The target is a phospholipase C/D domain-containing protein from Paenibacillus. Its site is a largely helical surface, bordered by loops, on which aromatic and aliphatic side chains lie among charged ones. All structures and binding outcomes described here are computational predictions, and none comes from an assay.

The target sequence is: MPWPMVHFSVATRLLSNPSSEFLLGSLAPDSIHVRTNERIEKAKTHLMLEEGKFATDEDLKSFFEYNKHLAFSNSRFMQYLCGYIAHVYADREWTFDIYPEYELHPNGRSIYTQDVTKFEFLILRNKPETRELLSKLEAGKAFELGGLLEQEVYQYREEKIRFIKNLENEPLSDSSILTMYKLEGFINTTALGLRRLFMEWDVFSKLEEARNFS

The starting design, a 91-residue minibinder, is: GDDDDDDDFFDFDLDDINFDRLSSEDKRALWRILYEERPDIITALFFFADDDDDDDDDDAARREALRDILRNGNFSPQQRQALQDILRRAQ

Predicted complex (target, then binder):
Amino acid sequence: MPWPMVHFSVATRLLSNPSSEFLLGSLAPDSIHVRTNERIEKAKTHLMLEEGKFATDEDLKSFFEYNKHLAFSNSRFMQYLCGYIAHVYADREWTFDIYPEYELHPNGRSIYTQDVTKFEFLILRNKPETRELLSKLEAGKAFELGGLLEQEVYQYREEKIRFIKNLENEPLSDSSILTMYKLEGFINTTALGLRRLFMEWDVFSKLEEARNFS
Amino acid sequence: GDDDDDDDFFDFDLDDINFDRLSSEDKRALWRILYEERPDIITALFFFADDDDDDDDDDAARREALRDILRNGNFSPQQRQALQDILRRAQ
């Protein structure tokens, strides 16, 4: 599954100036790891309604519609909700675009962990706007959503920020399979797909309007 | 006896398939067909891809799980033909 910097890169490709709440929402589904590593609990926060199936675009729309009354009355919640959906969408697309190379490669899981961890640090170092996103992330308000408590999201955020700020966590070797070229292709395709969905739901312009400092 | 198990559905031995020889496009196509048949297995492989605990990190066991999907799956004629074309290139 993609790690936080990939999700933030999708956000900055989708929106000209993603809000603190959009960024925090796009981190949030993985906050379940604060509570448990159980597969079924992770599936619930990733909106998988039956027996290990990824959420379809229709499932994502239903999740948005279920929450839209609050989203239209609270712009910060609108941002957080759409960030949450963006995370789930990106995880699904990653599974079919990037991940098959790793599972179908000898020692692919150890290579995968090393590659995705390496790219967390490469994105931070090579994309200066990503560092501003970390500051925005720290200012974000979480909401109860997807069965997650606000405090679980805040704790997960602190763990991930601590991880990326410690340069000793950066793998020493270069990535083996994933390249910046492949990653940029994924980010572009995923952002285009999300833009289409949010335009169909008539919320994309609202997401762009919330470009204030946080 | 002399049983050629699920290999009767393919013109090759599934034990001889080297998934590593597949192109990136073929790997993605294969993954979608496997997902359509056993989404539970494919999503589980993905959700635990970066898990470092003492659970099964054995590539051989995970590859055997993929071969079991191919061996036991109820594929449409179109899916079976696509699998034949993809996997033949991995021999």

Each variant is made from, and compared with, the incumbent, the best design so far. Its substitutions are carried forward only if it improves on that design.

Changing threonine 43 to serine, phenylalanine 47 to aspartate and aspartate 50 to leucine, all in the binder's second helix, brings a predicted decline in affinity. The phenyl ring lies against target Met1, Lys42, Ala43, His46 and Met48, whereas aspartate only grazes Arg39 and Lys42. Uncovering this patch is a plausible cost, although the substitutions cannot be separated.

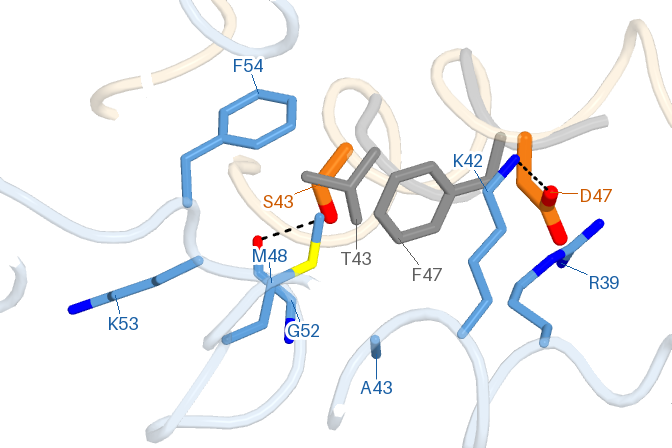
Phenylalanine 47 to aspartate and threonine 43 to serine near target Lys42 and Phe54, with old side chains gray, new ones orange and target residues blue. Only one of the repeated predictions is pictured each time, with dashes for its possible hydrogen bonds; the discussion ignores those that don't recur across predictions.

Against the incumbent, a variant taking arginine 32 to glutamine, leucine 45 to glutamine and arginine 62 to histidine is predicted to bind worse. Binder Gln32 still meets target Phe96, but position 45 loses its backbone hydrogen bond to target Arg109. In the third helix, histidine replaces a salt bridge to target Glu103 with hydrogen bonds, which may compensate poorly.

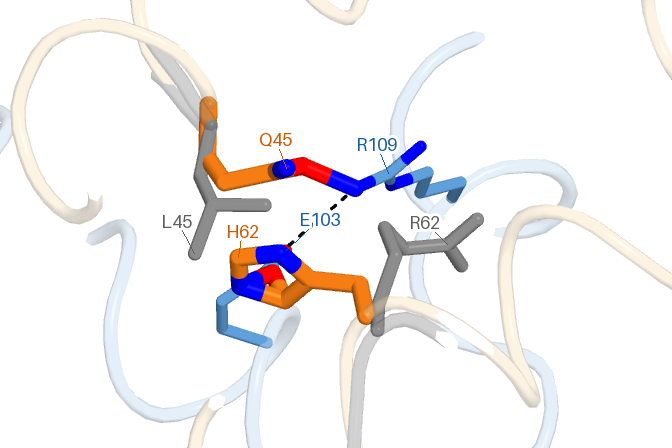
Arginine 62 to histidine and leucine 45 to glutamine beside target Glu103 and Arg109.

If the binder changes phenylalanine 47 to glycine, aspartate 50 to leucine and arginine 63 to alanine, the complex is expected to form less readily. Glycine has no side chain to cover the patch around target Met48. Hydrogen bonds also disappear, from position 50 to target Trp3 and from position 63 to the target backbone.

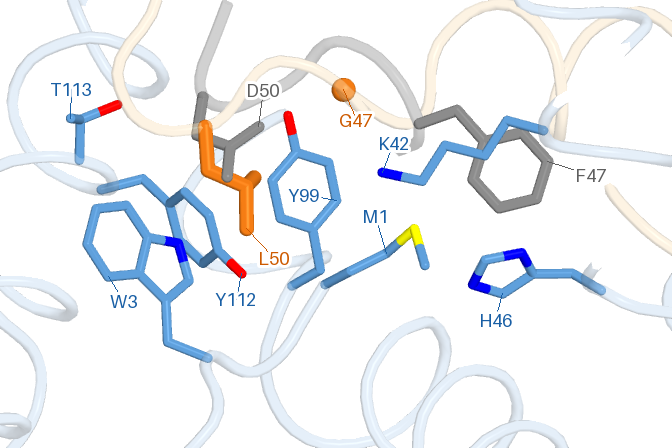
Phenylalanine 47 to glycine and aspartate 50 to leucine near target Met1, Trp3 and Tyr112.

Carrying tryptophan 31 to phenylalanine, phenylalanine 46 to tyrosine and phenylalanine 47 to tryptophan, the binder is modelled to bind like the incumbent. The smaller ring in the first helix gives up target Thr95, Phe96 and Tyr99. Binder Tyr46 adds a hydrogen bond to target Asp91 and binder Trp47 keeps the patch covered, so gains and losses may cancel.

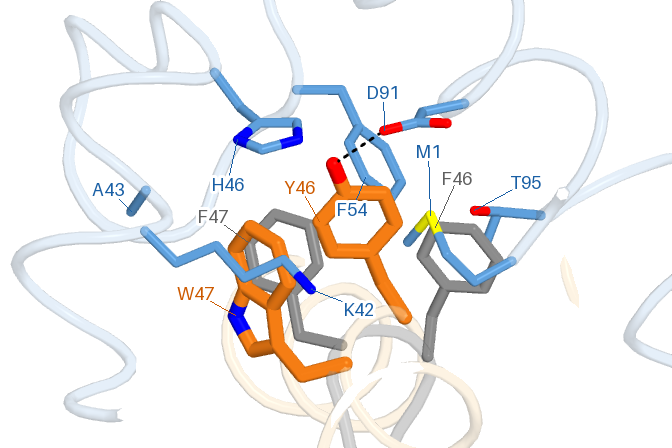
Phenylalanine 46 to tyrosine and phenylalanine 47 to tryptophan near target Lys42 and Asp91.

The combination of phenylalanine 46 to tyrosine, phenylalanine 48 to glycine and aspartate 59 to tyrosine is a predicted gain for binding. Binder Tyr46 stays among target Phe54, Trp94 and Tyr99 while hydrogen bonding to the backbone of Met1 and Asp91, as suits a ring with a polar tip. Glycine preserves the backbone bond to target Arg109. In the third helix, binder Tyr59 rests against target His105 and Pro106 and bonds to the Leu104 backbone. No substitution can claim the credit alone, and all three pass into the new incumbent.

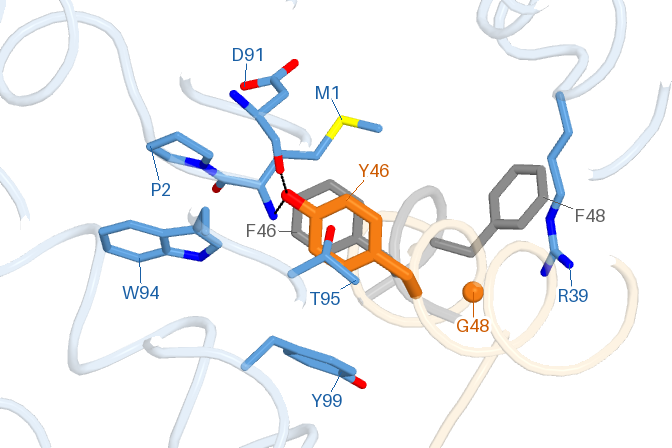
Phenylalanine 46 to tyrosine and phenylalanine 48 to glycine near target Met1, Arg39 and Asp91.

The variant with threonine 43 to valine, phenylalanine 47 to tryptophan and aspartate 52 to glutamate is predicted to bind about equally well. Valine loses the hydrogen bond to target Gly52 but stays against it and Phe54, and tryptophan covers much the same surface as phenylalanine. Binder position 52, in a loop, makes no lasting contact in either form.

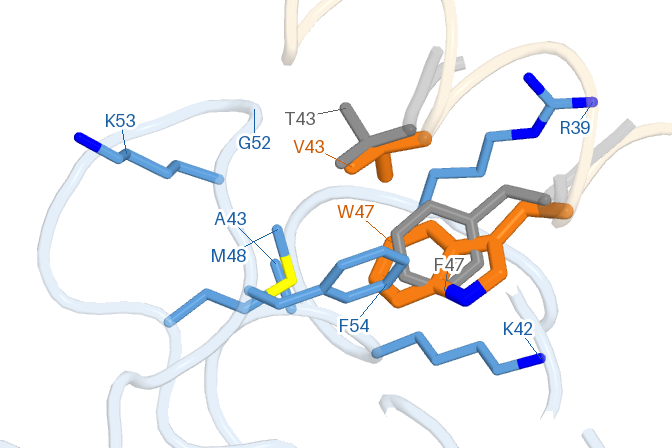
Phenylalanine 47 to tryptophan and threonine 43 to valine near target Met48 and Phe54.

Changing arginine 28 to glutamate, arginine 32 to lysine and leucine 45 to lysine leaves predicted affinity level with the incumbent. Position 28 trades a salt bridge with target Asp97 for a like-charge approach. Binder Lys45 pairs with target Glu103, though close to the positive Arg109, so the electrostatic changes may roughly balance.

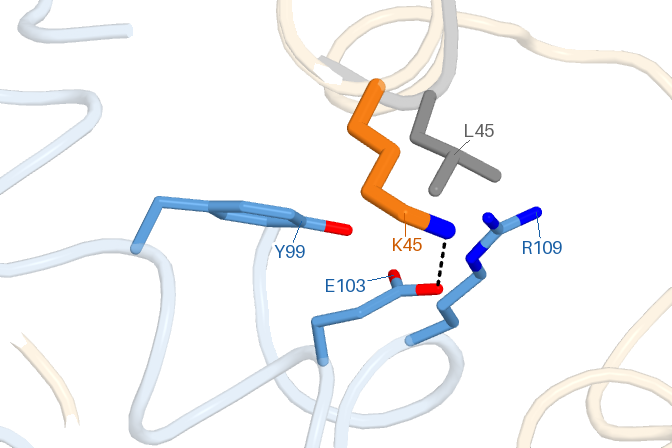
Leucine 45 to lysine among target Tyr99, Glu103 and Arg109.

Relative to the incumbent, a design taking tryptophan 31 to tyrosine, tyrosine 46 to histidine and phenylalanine 47 to valine is computed to bind worse. Histidine still hydrogen bonds but loses target Trp94 and Tyr99, and valine reaches only target Arg39 and Met48. Shrinking these side chains together probably leaves too little nonpolar surface buried.

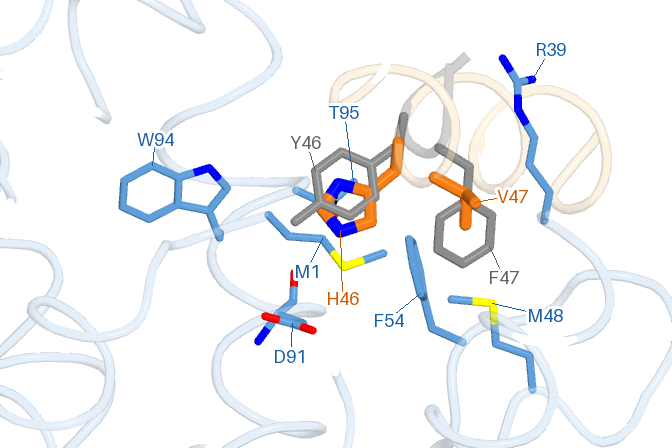
Tyrosine 46 to histidine and phenylalanine 47 to valine near target Met48, Asp91 and Trp94.

If the binder changes arginine 32 to methionine, glycine 48 to tyrosine and arginine 62 to histidine, the complex is predicted to form less readily. Binder positions 45 and 48 lose their backbone bonds to target Arg109, and histidine again forfeits the salt bridge to target Glu103. The recurrence suggests that arginine 62 matters, although position 32 changes on both occasions too.

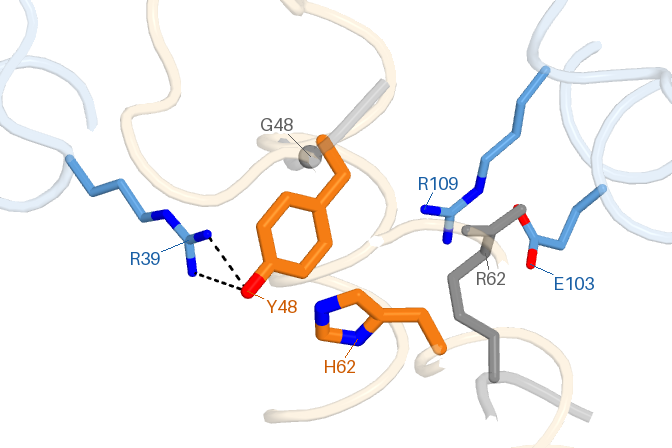
Arginine 62 to histidine and glycine 48 to tyrosine near target Glu103 and Arg109.

With serine 24 to alanine, phenylalanine 47 to tryptophan and tyrosine 59 to arginine, the binder is expected to match the incumbent. Alanine cannot keep serine's hydrogen bond to target Glu101, and the first helix also loses salt bridges. New bonds to the target backbone, including one from binder Arg59 to target Pro106, may compensate.

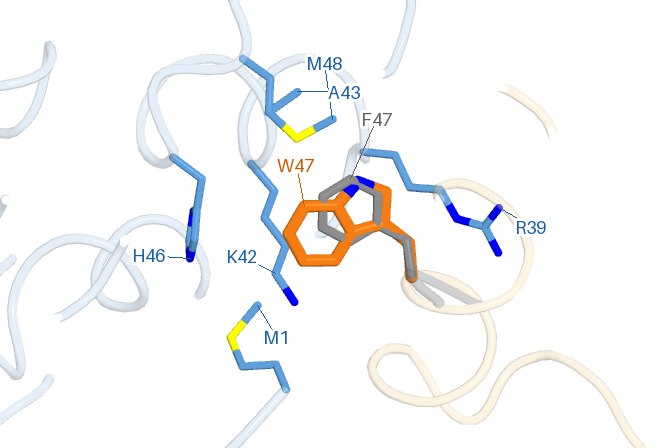
Phenylalanine 47 to tryptophan near target Lys42, His46 and Met48.

Together, tyrosine 46 to tryptophan, phenylalanine 47 to glutamate and tyrosine 59 to methionine are neutral for predicted binding. Glutamate touches only target Arg39, but binder Trp46 now covers target Lys42, Ala43, His46 and Met48, while methionine stays against target Pro106. The patch apparently needs covering, but either of these adjacent binder positions may supply the ring.

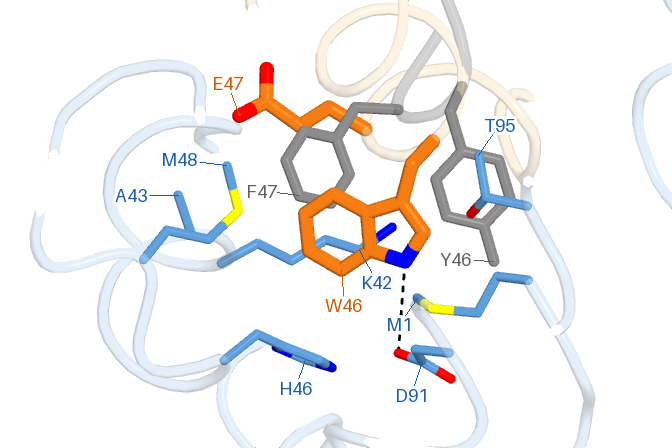
Tyrosine 46 to tryptophan and phenylalanine 47 to glutamate near target Lys42, Met48 and Asp91.

The variant with threonine 43 to valine, leucine 45 to methionine and arginine 63 to phenylalanine binds about equally in the prediction. Valine fits against target Met48 and Phe54, and methionine keeps leucine's contact with target Glu103. Phenylalanine exchanges a salt bridge to that glutamate for contact with target Leu104 and His105, suggesting that this charge is replaceable.

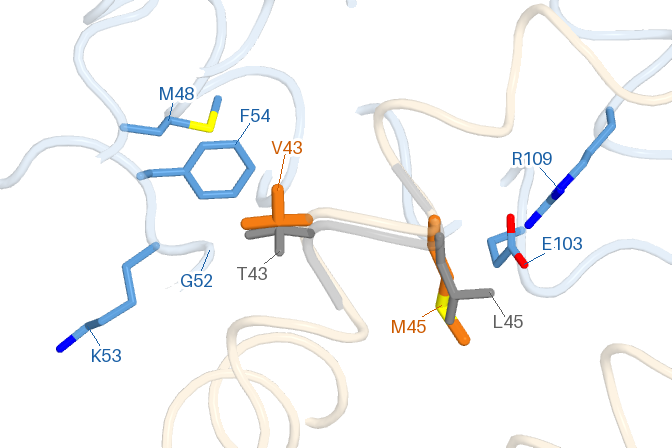
Threonine 43 to valine and leucine 45 to methionine near target Phe54 and Glu103.

Changing tyrosine 35 to leucine, phenylalanine 47 to glutamine and aspartate 56 to lysine brings a large predicted decline. Binder Tyr35, in the first helix, spans target Phe54 and Phe96 and bonds to the Phe54 backbone; leucine retains only Phe96. Glutamine vacates most of the Met48 patch, and lysine loses the binder loop's bonds to target Arg109 and Ser110. Each loss may contribute.

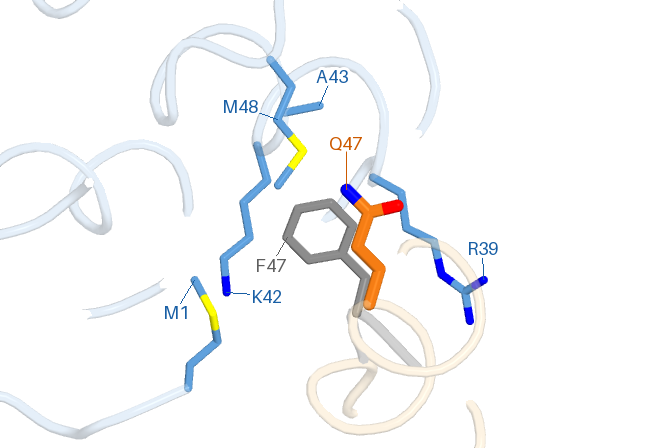
Phenylalanine 47 to glutamine near target Arg39, Lys42 and Met48.

Against the incumbent, a variant taking tryptophan 31 to methionine, threonine 43 to valine and aspartate 56 to glutamate is modelled to bind equally well. Methionine keeps target Pro100, Glu103 and Leu104, so the full indole appears unnecessary. Glutamate loses the hydrogen bonds of binder Asp56, which suggests that their loss alone does not explain the preceding decline.

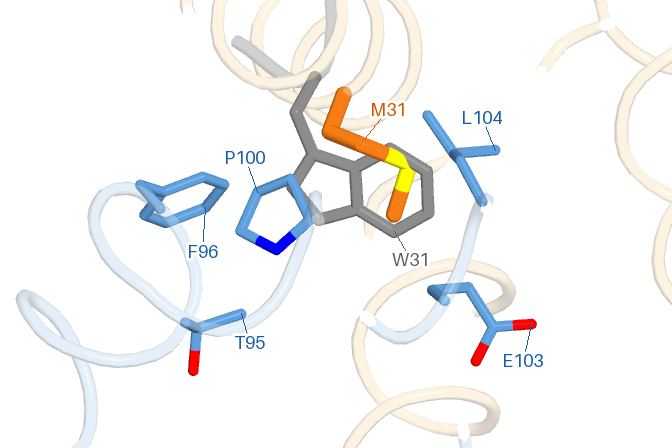
Tryptophan 31 to methionine near target Pro100, Glu103 and Leu104.

If the binder changes tyrosine 35 to methionine, arginine 63 to asparagine and leucine 66 to isoleucine, the complex is expected to form far less readily. Methionine touches target Phe54 and Phe96 without the backbone hydrogen bond, asparagine loses target Glu103, and position 66 remains peripheral. As with leucine at 35, binder Trp31 also loses target Phe96 and Leu104. By inference, the tyrosine may help seat the first helix.

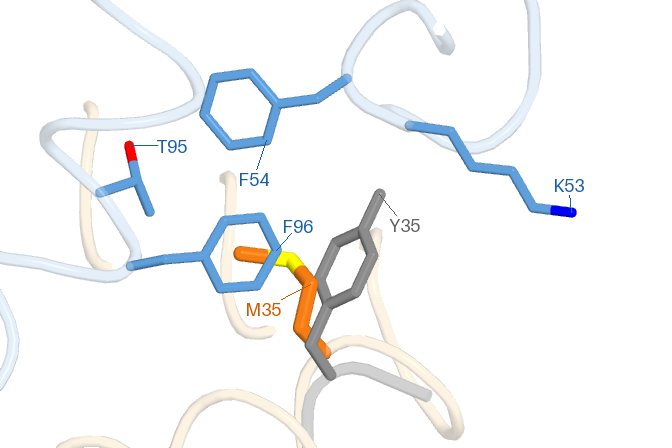
Tyrosine 35 to methionine near target Phe54 and Phe96.

Carrying leucine 45 to phenylalanine, glycine 48 to tyrosine and leucine 66 to isoleucine, the binder is predicted to bind like the incumbent. Backbone bonds to target Arg109 disappear and binder Tyr46 loses some contacts, but the new rings lie against target Glu103, Arg39 and Arg109, perhaps making up the difference.

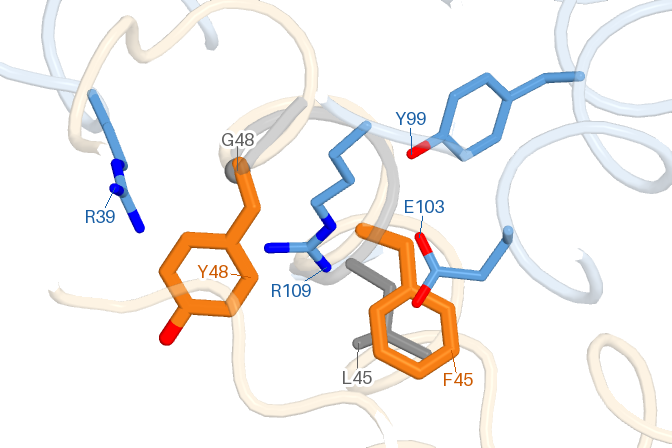
Leucine 45 to phenylalanine and glycine 48 to tyrosine near target Arg39, Glu103 and Arg109.

The combination of tryptophan 31 to phenylalanine, threonine 43 to valine and phenylalanine 47 to tryptophan is a computed gain for binding, and gives the new incumbent. Phenylalanine keeps target Pro100, Glu103 and Leu104, valine presents a nonpolar surface to target Met48 and Phe54, and tryptophan covers target Arg39, Lys42, Ala43 and Met48. Hydrophobic fit may improve, but hydrogen bonds are lost and each substitution has appeared in a neutral variant, so the contacts do not fully explain the gain.

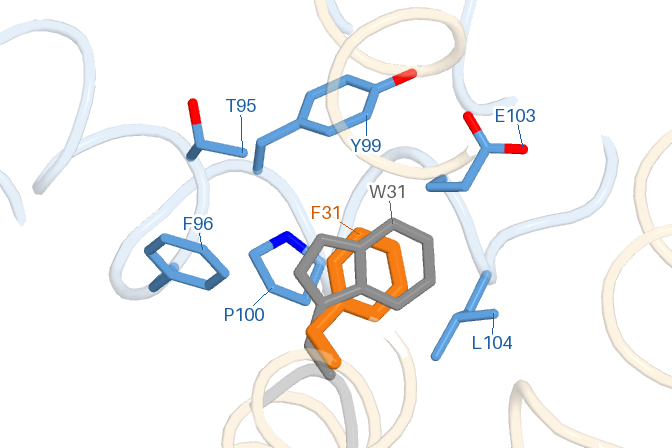
Tryptophan 31 to phenylalanine near target Pro100, Glu103 and Leu104.

The variant with glycine 1 to asparagine, aspartate 20 to serine and aspartate 50 to glutamate is expected to bind about as well as this incumbent. The binder's first residue makes no stable contact, and serine stays against target Pro106. Glutamate trades a salt bridge with target Lys42 for hydrogen bonds to target Met1, Trp3 and Tyr112, apparently an even exchange.

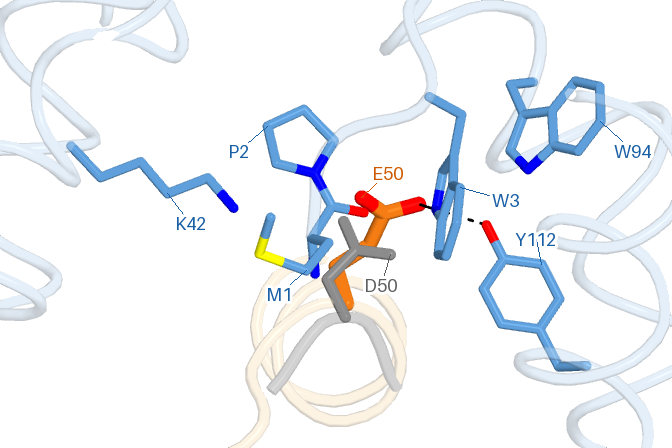
Aspartate 50 to glutamate near target Trp3, Lys42 and Tyr112.

The best design overall therefore carries Phe31, Val43, Tyr46, Trp47, Gly48 and Tyr59. It is predicted to bind better than the starting design, and its interface is modelled with confidence.

Its sequence is: GDDDDDDDFFDFDLDDINFDRLSSEDKRALFRILYEERPDIIVALYWGADDDDDDDDDYAARREALRDILRNGNFSPQQRQALQDILRRAQ

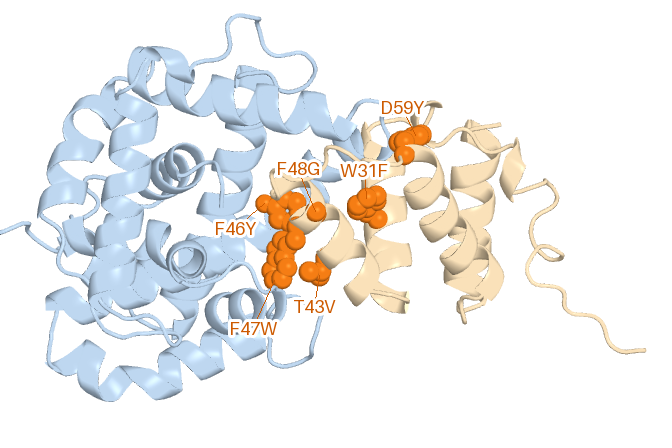
The final complex, with the target pale blue, the binder pale orange and side chains that differ from the start as orange spheres.

Because substitutions come in groups, the preferences at individual positions are inferences. The predictions most strongly favor keeping binder Tyr35, whose ring and hydroxyl suit target Phe54 and Phe96. They also favor large aromatics at binder positions 46 and 47, with tyrosine against target Trp94 and Tyr99 and tryptophan over Lys42, Ala43 and Met48, and an arginine at 62 paired with target Glu103. Phenylalanine at 31, valine at 43, glycine at 48 and tyrosine at 59 belong to the favored combinations, although these positions tolerate alternatives. The predictions disfavor an aliphatic residue at 35, histidine at 62, and a small or polar residue at 47 unless a neighboring ring covers the surface it leaves bare.